# Changing a nanobody against mannose-6-phosphate isomerase

Target, mannose-6-phosphate isomerase: MLIRDLKTATYFETTDGTFICELLHPHREEKDIKINFSIAHAILGPEESSHPHRIKSAGEIYFILEGKGLMHIDNQQALLEPGQLVYIPPGSMQFIKNVSAGELKFLCMVSPPWRKEDDEICLE

Starting nanobody, numbered sequentially along its chain: QLQLVESGGGLVQAGGSMRLSCAASGSISRFSMGWHRQAPGKQRELVAAIGSRAFHFDDSVKGRFTISRDNTKNTVYLQMNSLKVEDTAVYYCARQEGGGYPDPYWGQGTQVTVSS

Predicted starting complex, target first:
């Protein structure tokens, strides 16, 4: 049985400025995992925003767990609340701003599984 | 190999304060750093993490603990205030490898004991 727990997770800051822990990445497991996407948990502090970035060849989904985020995808924007999901097409410029008083917490799911080489910052 | 050495632990009364240090044998400037703790019979659990400018705290320590880094000294600090008996644990420093790699480098740990 494969179980991952946020309490024991190690977090690191990504290139887009978000704190992330990886919950599942099928290419980094000892067992053969028949899932074709990765799952991470992401945190933004109050008034913080991820840096504009894109994932060149993978689609991404955010699912909001806590807080409120102003999502930007290319030239569109929407307010996201807990229980809401957004789809981000491959190659789209994306960033999300925490507009809540506390932390913004959300799941990131990337299919095919996330790769560092596929993730690029849209600013210098 | 990178070595992380924690120091500053010991015995303290509940309500007291303590500052932990983690000295790295190599550069930490491009890495996220963290503190974890392991109480007897429990798994090693996150306490705090710090990146280049951002930081995160577990809910159990938010408002009582602060984390800082000095990249010129390759050192990370954990300031622990308003300590509770539940904070008793071995505290471990970690350097997280960037890019989603799973395992950080870990220090040897320093014991913190909070007495009532």

Every structure and binding effect here is computed by a predictive model rather than measured.

## H56→W

What happens when the binder's CDR2 histidine becomes tryptophan?

Prediction: Computed binding goes down sharply. H56 rests against target I43 and hydrogen-bonds to target E103, whereas the variant has no reliable bound structure. The larger ring probably fits this site poorly. The starting design remains the baseline.

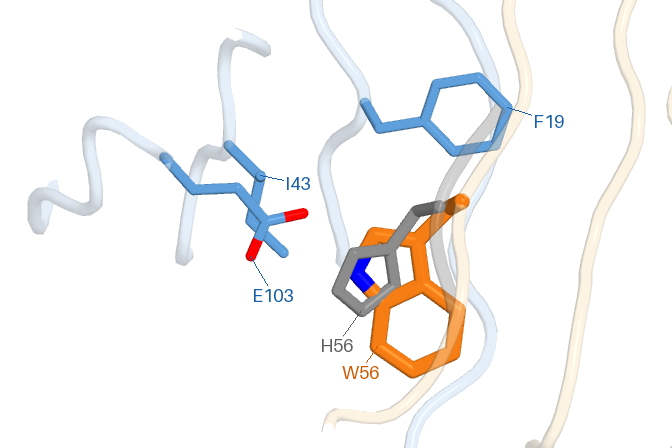
H56→W near target F19, I43 and E103, with the old side chain gray, the new orange and target residues blue. Here and below, any dashes link polar atoms that lie close in one sampled model; the text counts only contacts that most of the models share.

## Q96→W

How does tryptophan fare at this CDR3 position?

Prediction: Predicted binding is far weaker, and the change is dropped. Q96 hydrogen-bonds to target T10 and lies against target F12. The variant cannot be placed with confidence, perhaps because tryptophan crowds those residues.

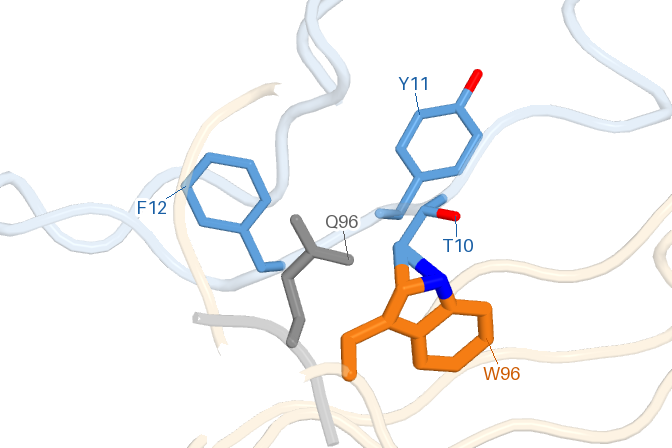
Q96→W beside target T10, Y11 and F12.

## A49→G

What does removing a methyl group from CDR2 do?

Prediction: The change is predicted to be deleterious, so A49 stays. Alanine contacts target F19, while glycine leaves the binding arrangement uncertain. Lost hydrophobic contact or a looser backbone could be responsible.

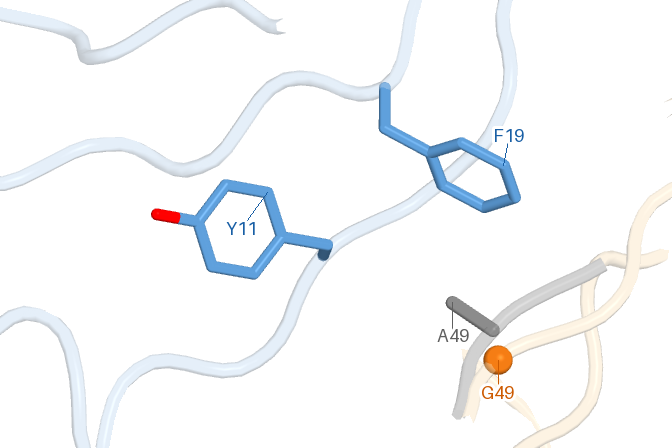
A49→G near target Y11 and F19.

## A54→R

What if this CDR2 alanine becomes arginine?

Prediction: Predicted binding is stronger, making this the baseline. A54 contacts only target F19. R54 also reaches target E13, hydrogen-bonds to the backbone of target G17 and forms a salt bridge with target E48. Its length and positive charge seem to suit this acidic patch, although binder G100 loses a hydrogen bond to target R28.

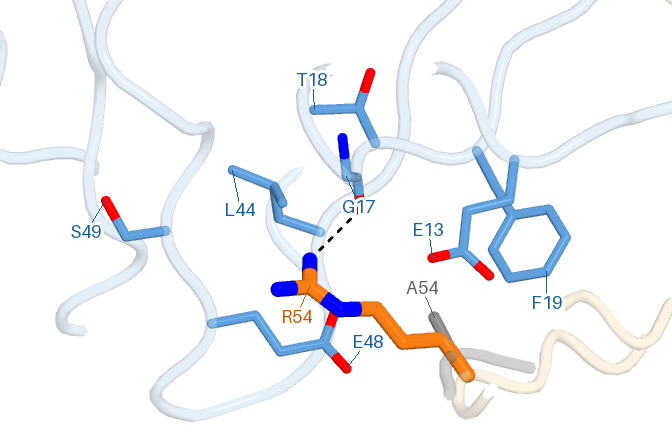
A54→R among target E13, G17, F19 and E48.

## R53→E

What follows from reversing the neighboring CDR2 charge?

Prediction: Predicted binding is essentially unchanged, and the baseline keeps R53. Arginine only grazes target E13, whereas in the variant both binder E53 and R54 hydrogen-bond to it through their backbones. Repulsion between the glutamates may offset that gain.

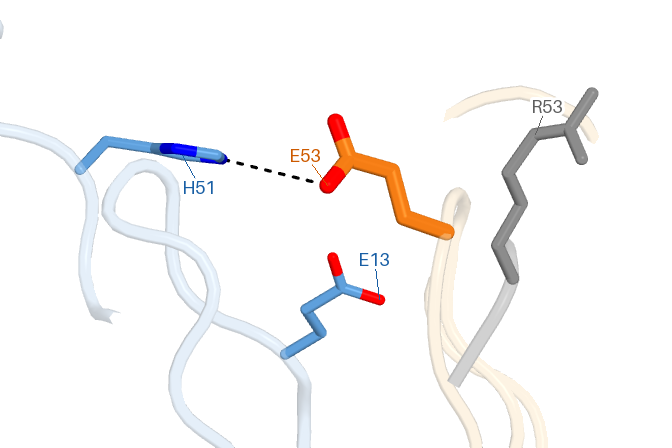
R53→E near target E13 and H51.

## I50→M/S52→H/D58→E/Q96→I

How do three CDR2 changes combine with isoleucine in CDR3?

Prediction: The set is predicted to destabilize the complex and is discarded. Binder M50 still skims target F19, H52 keeps the backbone bond to target E13, and E58 loses a faint contact with target K7. Binder I96 retains target F12 but loses the hydrogen bond to target T10, a possible cost that this variant does not isolate.

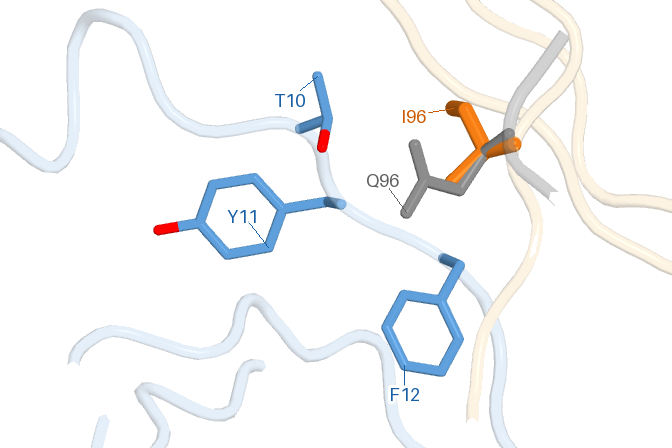
Q96→I beside target T10, Y11 and F12.

## R53→E/Q96→N

What if the CDR2 charge reversal accompanies a shorter CDR3 amide?

Prediction: Computed binding goes up, and both changes enter the baseline. Binder E53 and R54 again gain backbone bonds to target E13, while N96 keeps glutamine's contacts with target T10 and F12. Since R53→E alone is neutral, the gain points to N96, at least alongside E53. The shorter amide may fit more comfortably.

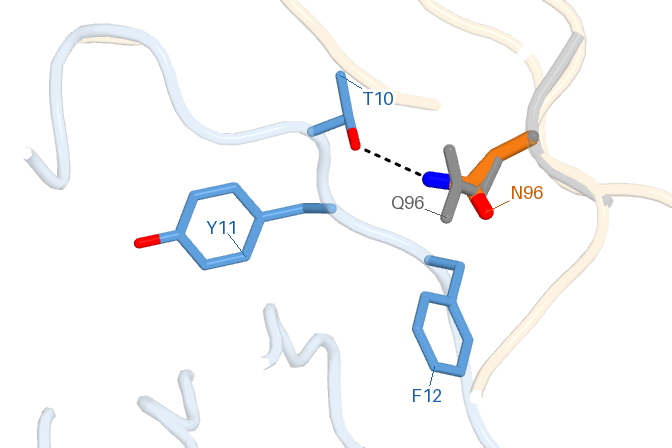
Q96→N beside target T10, Y11 and F12.

## G98→F

What does an aromatic ring do in place of this CDR3 glycine?

Prediction: Predicted binding is reduced, so G98 stays. Glycine brushes target F12, while phenylalanine presses against target E13. Binder S52 gains a hydrogen bond to that glutamate, but binder E53 and R54 lose theirs, suggesting that the ring disturbs CDR2's fit.

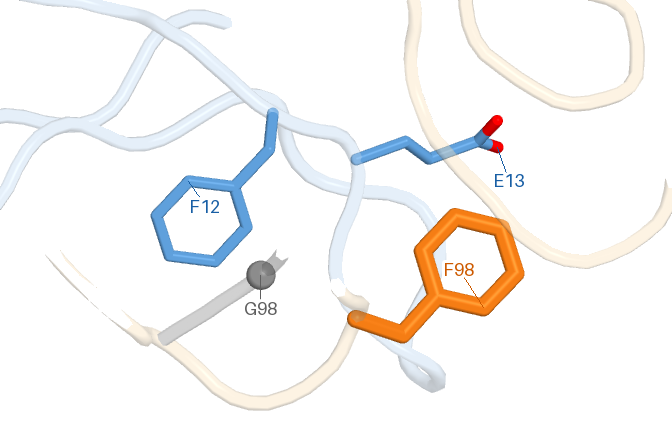
G98→F near target F12 and E13.

## S32→T/E53→R/N96→R/G98→Y

What comes of changing all three CDRs together?

Prediction: Computed binding goes down, and the baseline stands. Binder T32 and R96 preserve their predecessors' contacts, while R53 loses the backbone bond to target E13. Binder Y98 reaches target F12, T14, T15 and K116, hydrogen-bonding to T15. The added contacts bring no net benefit, and no single change can be blamed.

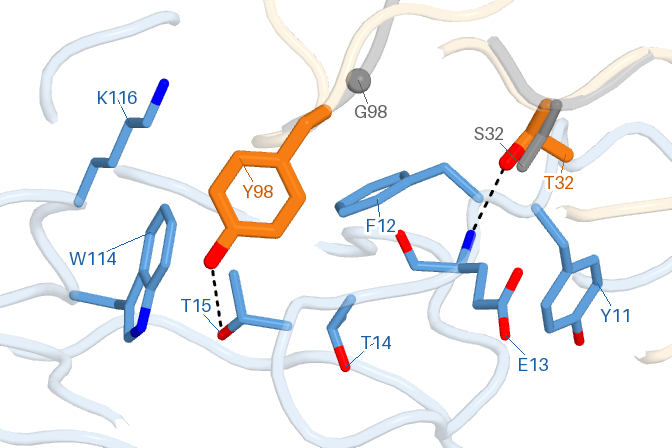
G98→Y and S32→T among target F12, E13, T14, T15 and K116.

## G99→D

How does aspartate compare with the next CDR3 glycine?

Prediction: The change is predicted to be neutral and is set aside. G99 lightly touches target F12, E22 and R28, while D99 settles against target F12 and W114. The cost of partly burying a charge may cancel the closer packing.

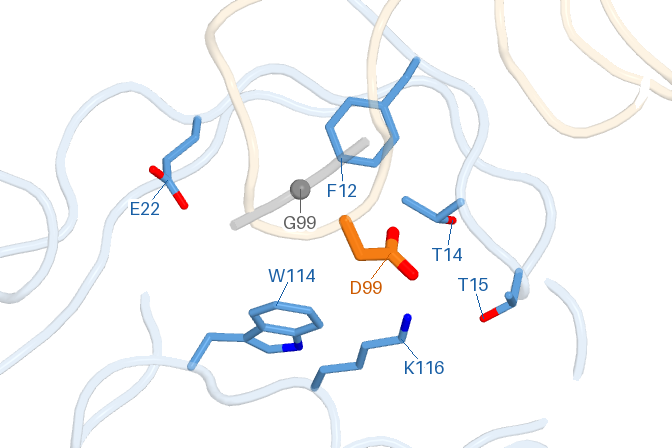
G99→D near target F12, E22 and W114.

## S32→T/Y101→D

What about threonine in CDR1 with aspartate in CDR3?

Prediction: Computed binding hardly moves, and neither change is kept. Like serine, binder T32 contacts target F12 and hydrogen-bonds to the backbone of target E13. Binder position 101 only skims target R28 either way.

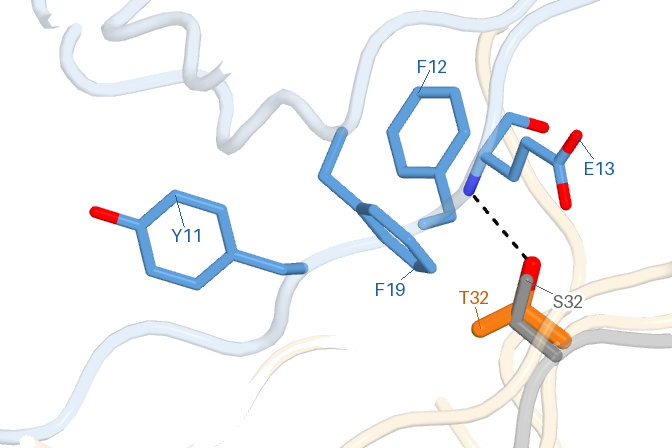
S32→T beside target Y11, F12, E13 and F19.

## S32→K/F55→P/N96→T/P104→L

How does the binder respond to these four changes across its CDRs?

Prediction: Predicted binding is greatly reduced, leaving the baseline in place. Beforehand, binder S32, N96 and P104 together engage target T10, F12 and E13, and binder F55 grazes target F19. Afterward, no dependable complex emerges. Lysine's bulk or the added and removed prolines could distort the fit, but their effects cannot be separated.

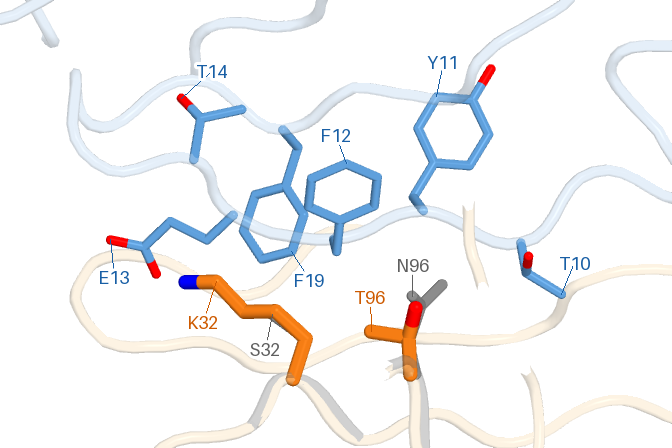
S32→K and N96→T, overlaid on the baseline's pose, near target T10, F12 and E13.

## S32→T/G99→D

What happens when these CDR1 and CDR3 changes are paired?

Prediction: Predicted binding is about the same, so the baseline holds. Binder T32 keeps serine's contacts, and D99 lies against target F12, W114 and K116. Gains and losses elsewhere may balance: binder N96 gains a hydrogen bond to the backbone of target Y11, while binder A49 loses target F19.

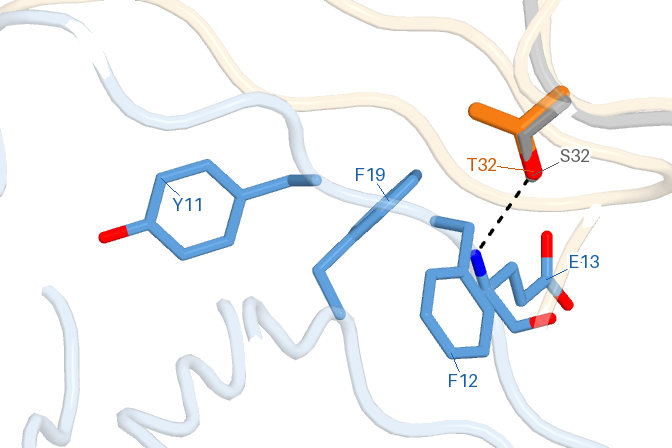
S32→T near target Y11, F12, E13 and F19.

## S52→V/D103→P

What do valine in CDR2 and proline in CDR3 do?

Prediction: The pair is predicted to be neutral and is not adopted. Binder position 52 bonds to target E13 through its backbone, which valine preserves. Binder position 103 makes no lasting target contact with either residue.

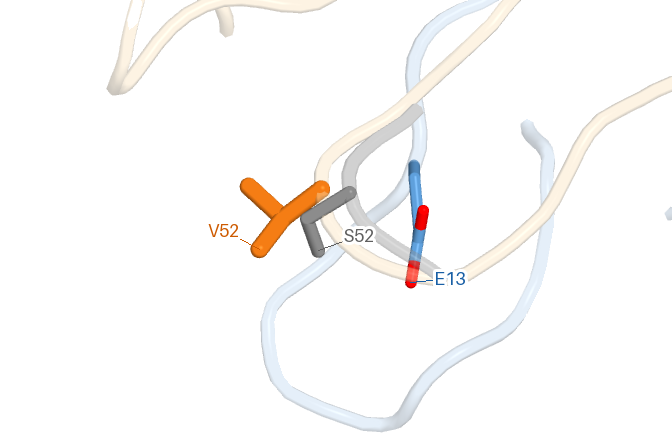
S52→V beside target E13.

## E53→Y

What if tyrosine replaces the CDR2 glutamate?

Prediction: Predicted binding is weaker, and E53 stays. Tyrosine removes the like-charge pairing with target E13 but also loses the backbone bond to it. That is an incomplete explanation, since binder R53 also lacks the bond yet matches glutamate in the earlier comparison.

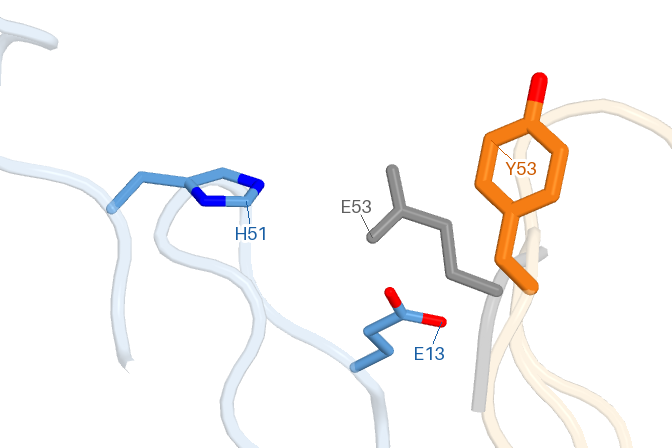
E53→Y near target E13 and H51.

## S32→T/S52→V/F55→I/G99→D

How do three familiar changes behave alongside isoleucine in CDR2?

Prediction: Predicted binding is improved, and all four join the baseline. Binder T32 and V52 keep their bonds to target E13, I55 grazes target F19 as phenylalanine does, and D99 meets target F12 and W114. Binder E45 gains contact with target K7, while binder R54 loses its salt bridge. Only F55→I is new, but it is never tested alone, so the credit belongs to the combination.

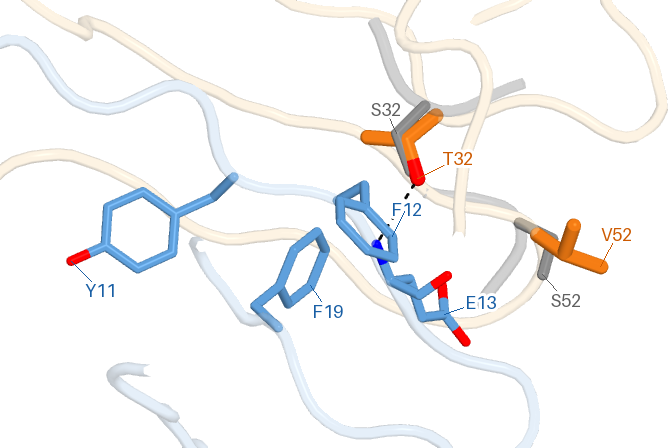
S32→T and S52→V near target F12, E13 and F19.

## F57→Y

What does adding a hydroxyl to this CDR2 ring do?

Prediction: Computed binding stays about level, and F57 is retained. Either ring makes only marginal contact with target E103, apparently leaving the hydroxyl little to do.

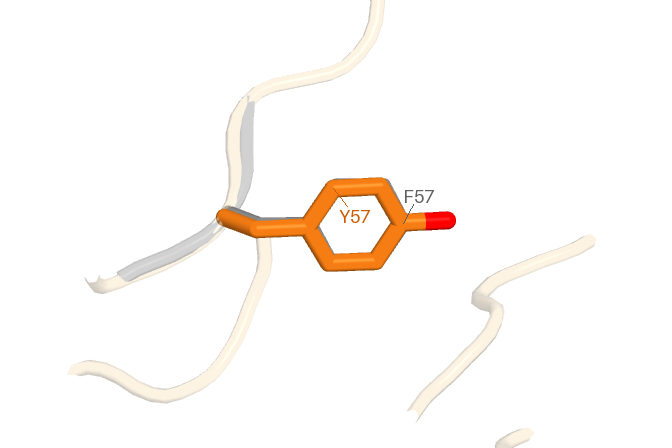
F57→Y, with no target residue close enough to draw.

## V52→L/G98→F/D99→P/P102→M

What results from leucine in CDR2 plus three CDR3 changes?

Prediction: The combination is predicted to be deleterious and is dropped. Binder L52 keeps the backbone bond to target E13. Binder F98 meets target F12 as binder N96 loses it. Binder P99 trades target F12 and W114 for R28, which binder M102 no longer contacts. A rearranged CDR3 may be responsible.

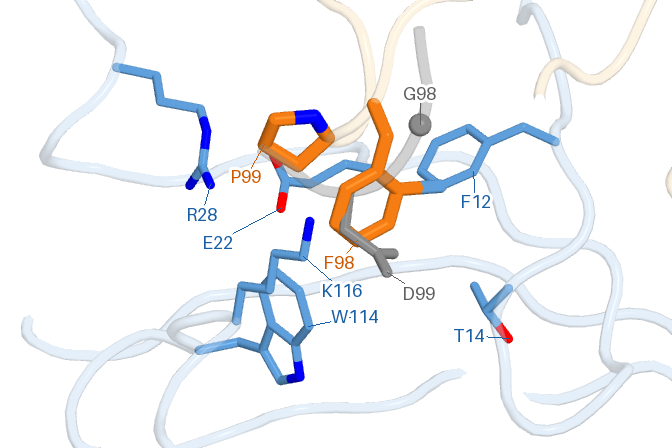
D99→P and G98→F near target F12, R28 and W114.

## What this target wants from a binder

The best design carries S32→T/S52→V/R53→E/A54→R/F55→I/Q96→N/G99→D, and its predicted binding is far stronger than the starting design's, with a confidently modelled interface.

Its sequence is: QLQLVESGGGLVQAGGSMRLSCAASGSISRFTMGWHRQAPGKQRELVAAIGVERIHFDDSVKGRFTISRDNTKNTVYLQMNSLKVEDTAVYYCARNEGDGYPDPYWGQGTQVTVSS

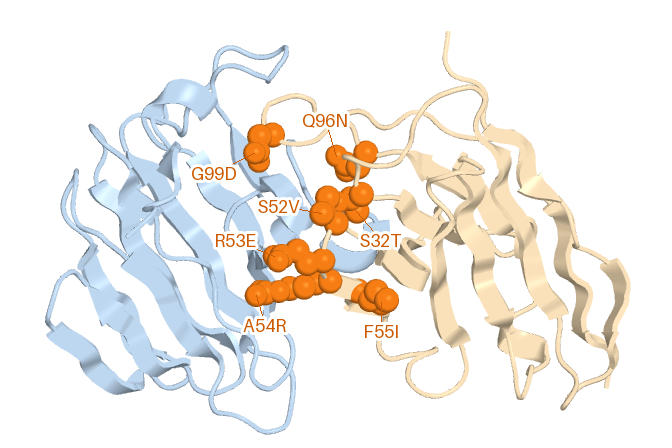
The final complex, with the target pale blue, the binder pale orange and changed side chains as orange spheres.

In CDR2, the predictions favor alanine at 49 against target F19, histidine at 56 against target I43 and E103, and a long arginine at 54 spanning target E13, G17, F19 and E48. The arginine's salt bridge appears dispensable. Binder positions 52–54 hold target E13 through backbone hydrogen bonds, even with glutamate at 53.

Around target F12, the predictions favor compact binder residues: serine or threonine at 32, asparagine at 96, glycine at 98, and glycine or aspartate at 99. The framework contributes too, though no variant tests it: binder H36 and W106 contact target T10, binder L46 pairs backbones with target K7, and binder K62 forms a salt bridge with target E103.

The predictions argue against tryptophan at binder positions 56 or 96, glycine at 49, tyrosine at 53 and aromatic rings at 98, even when a ring adds contacts.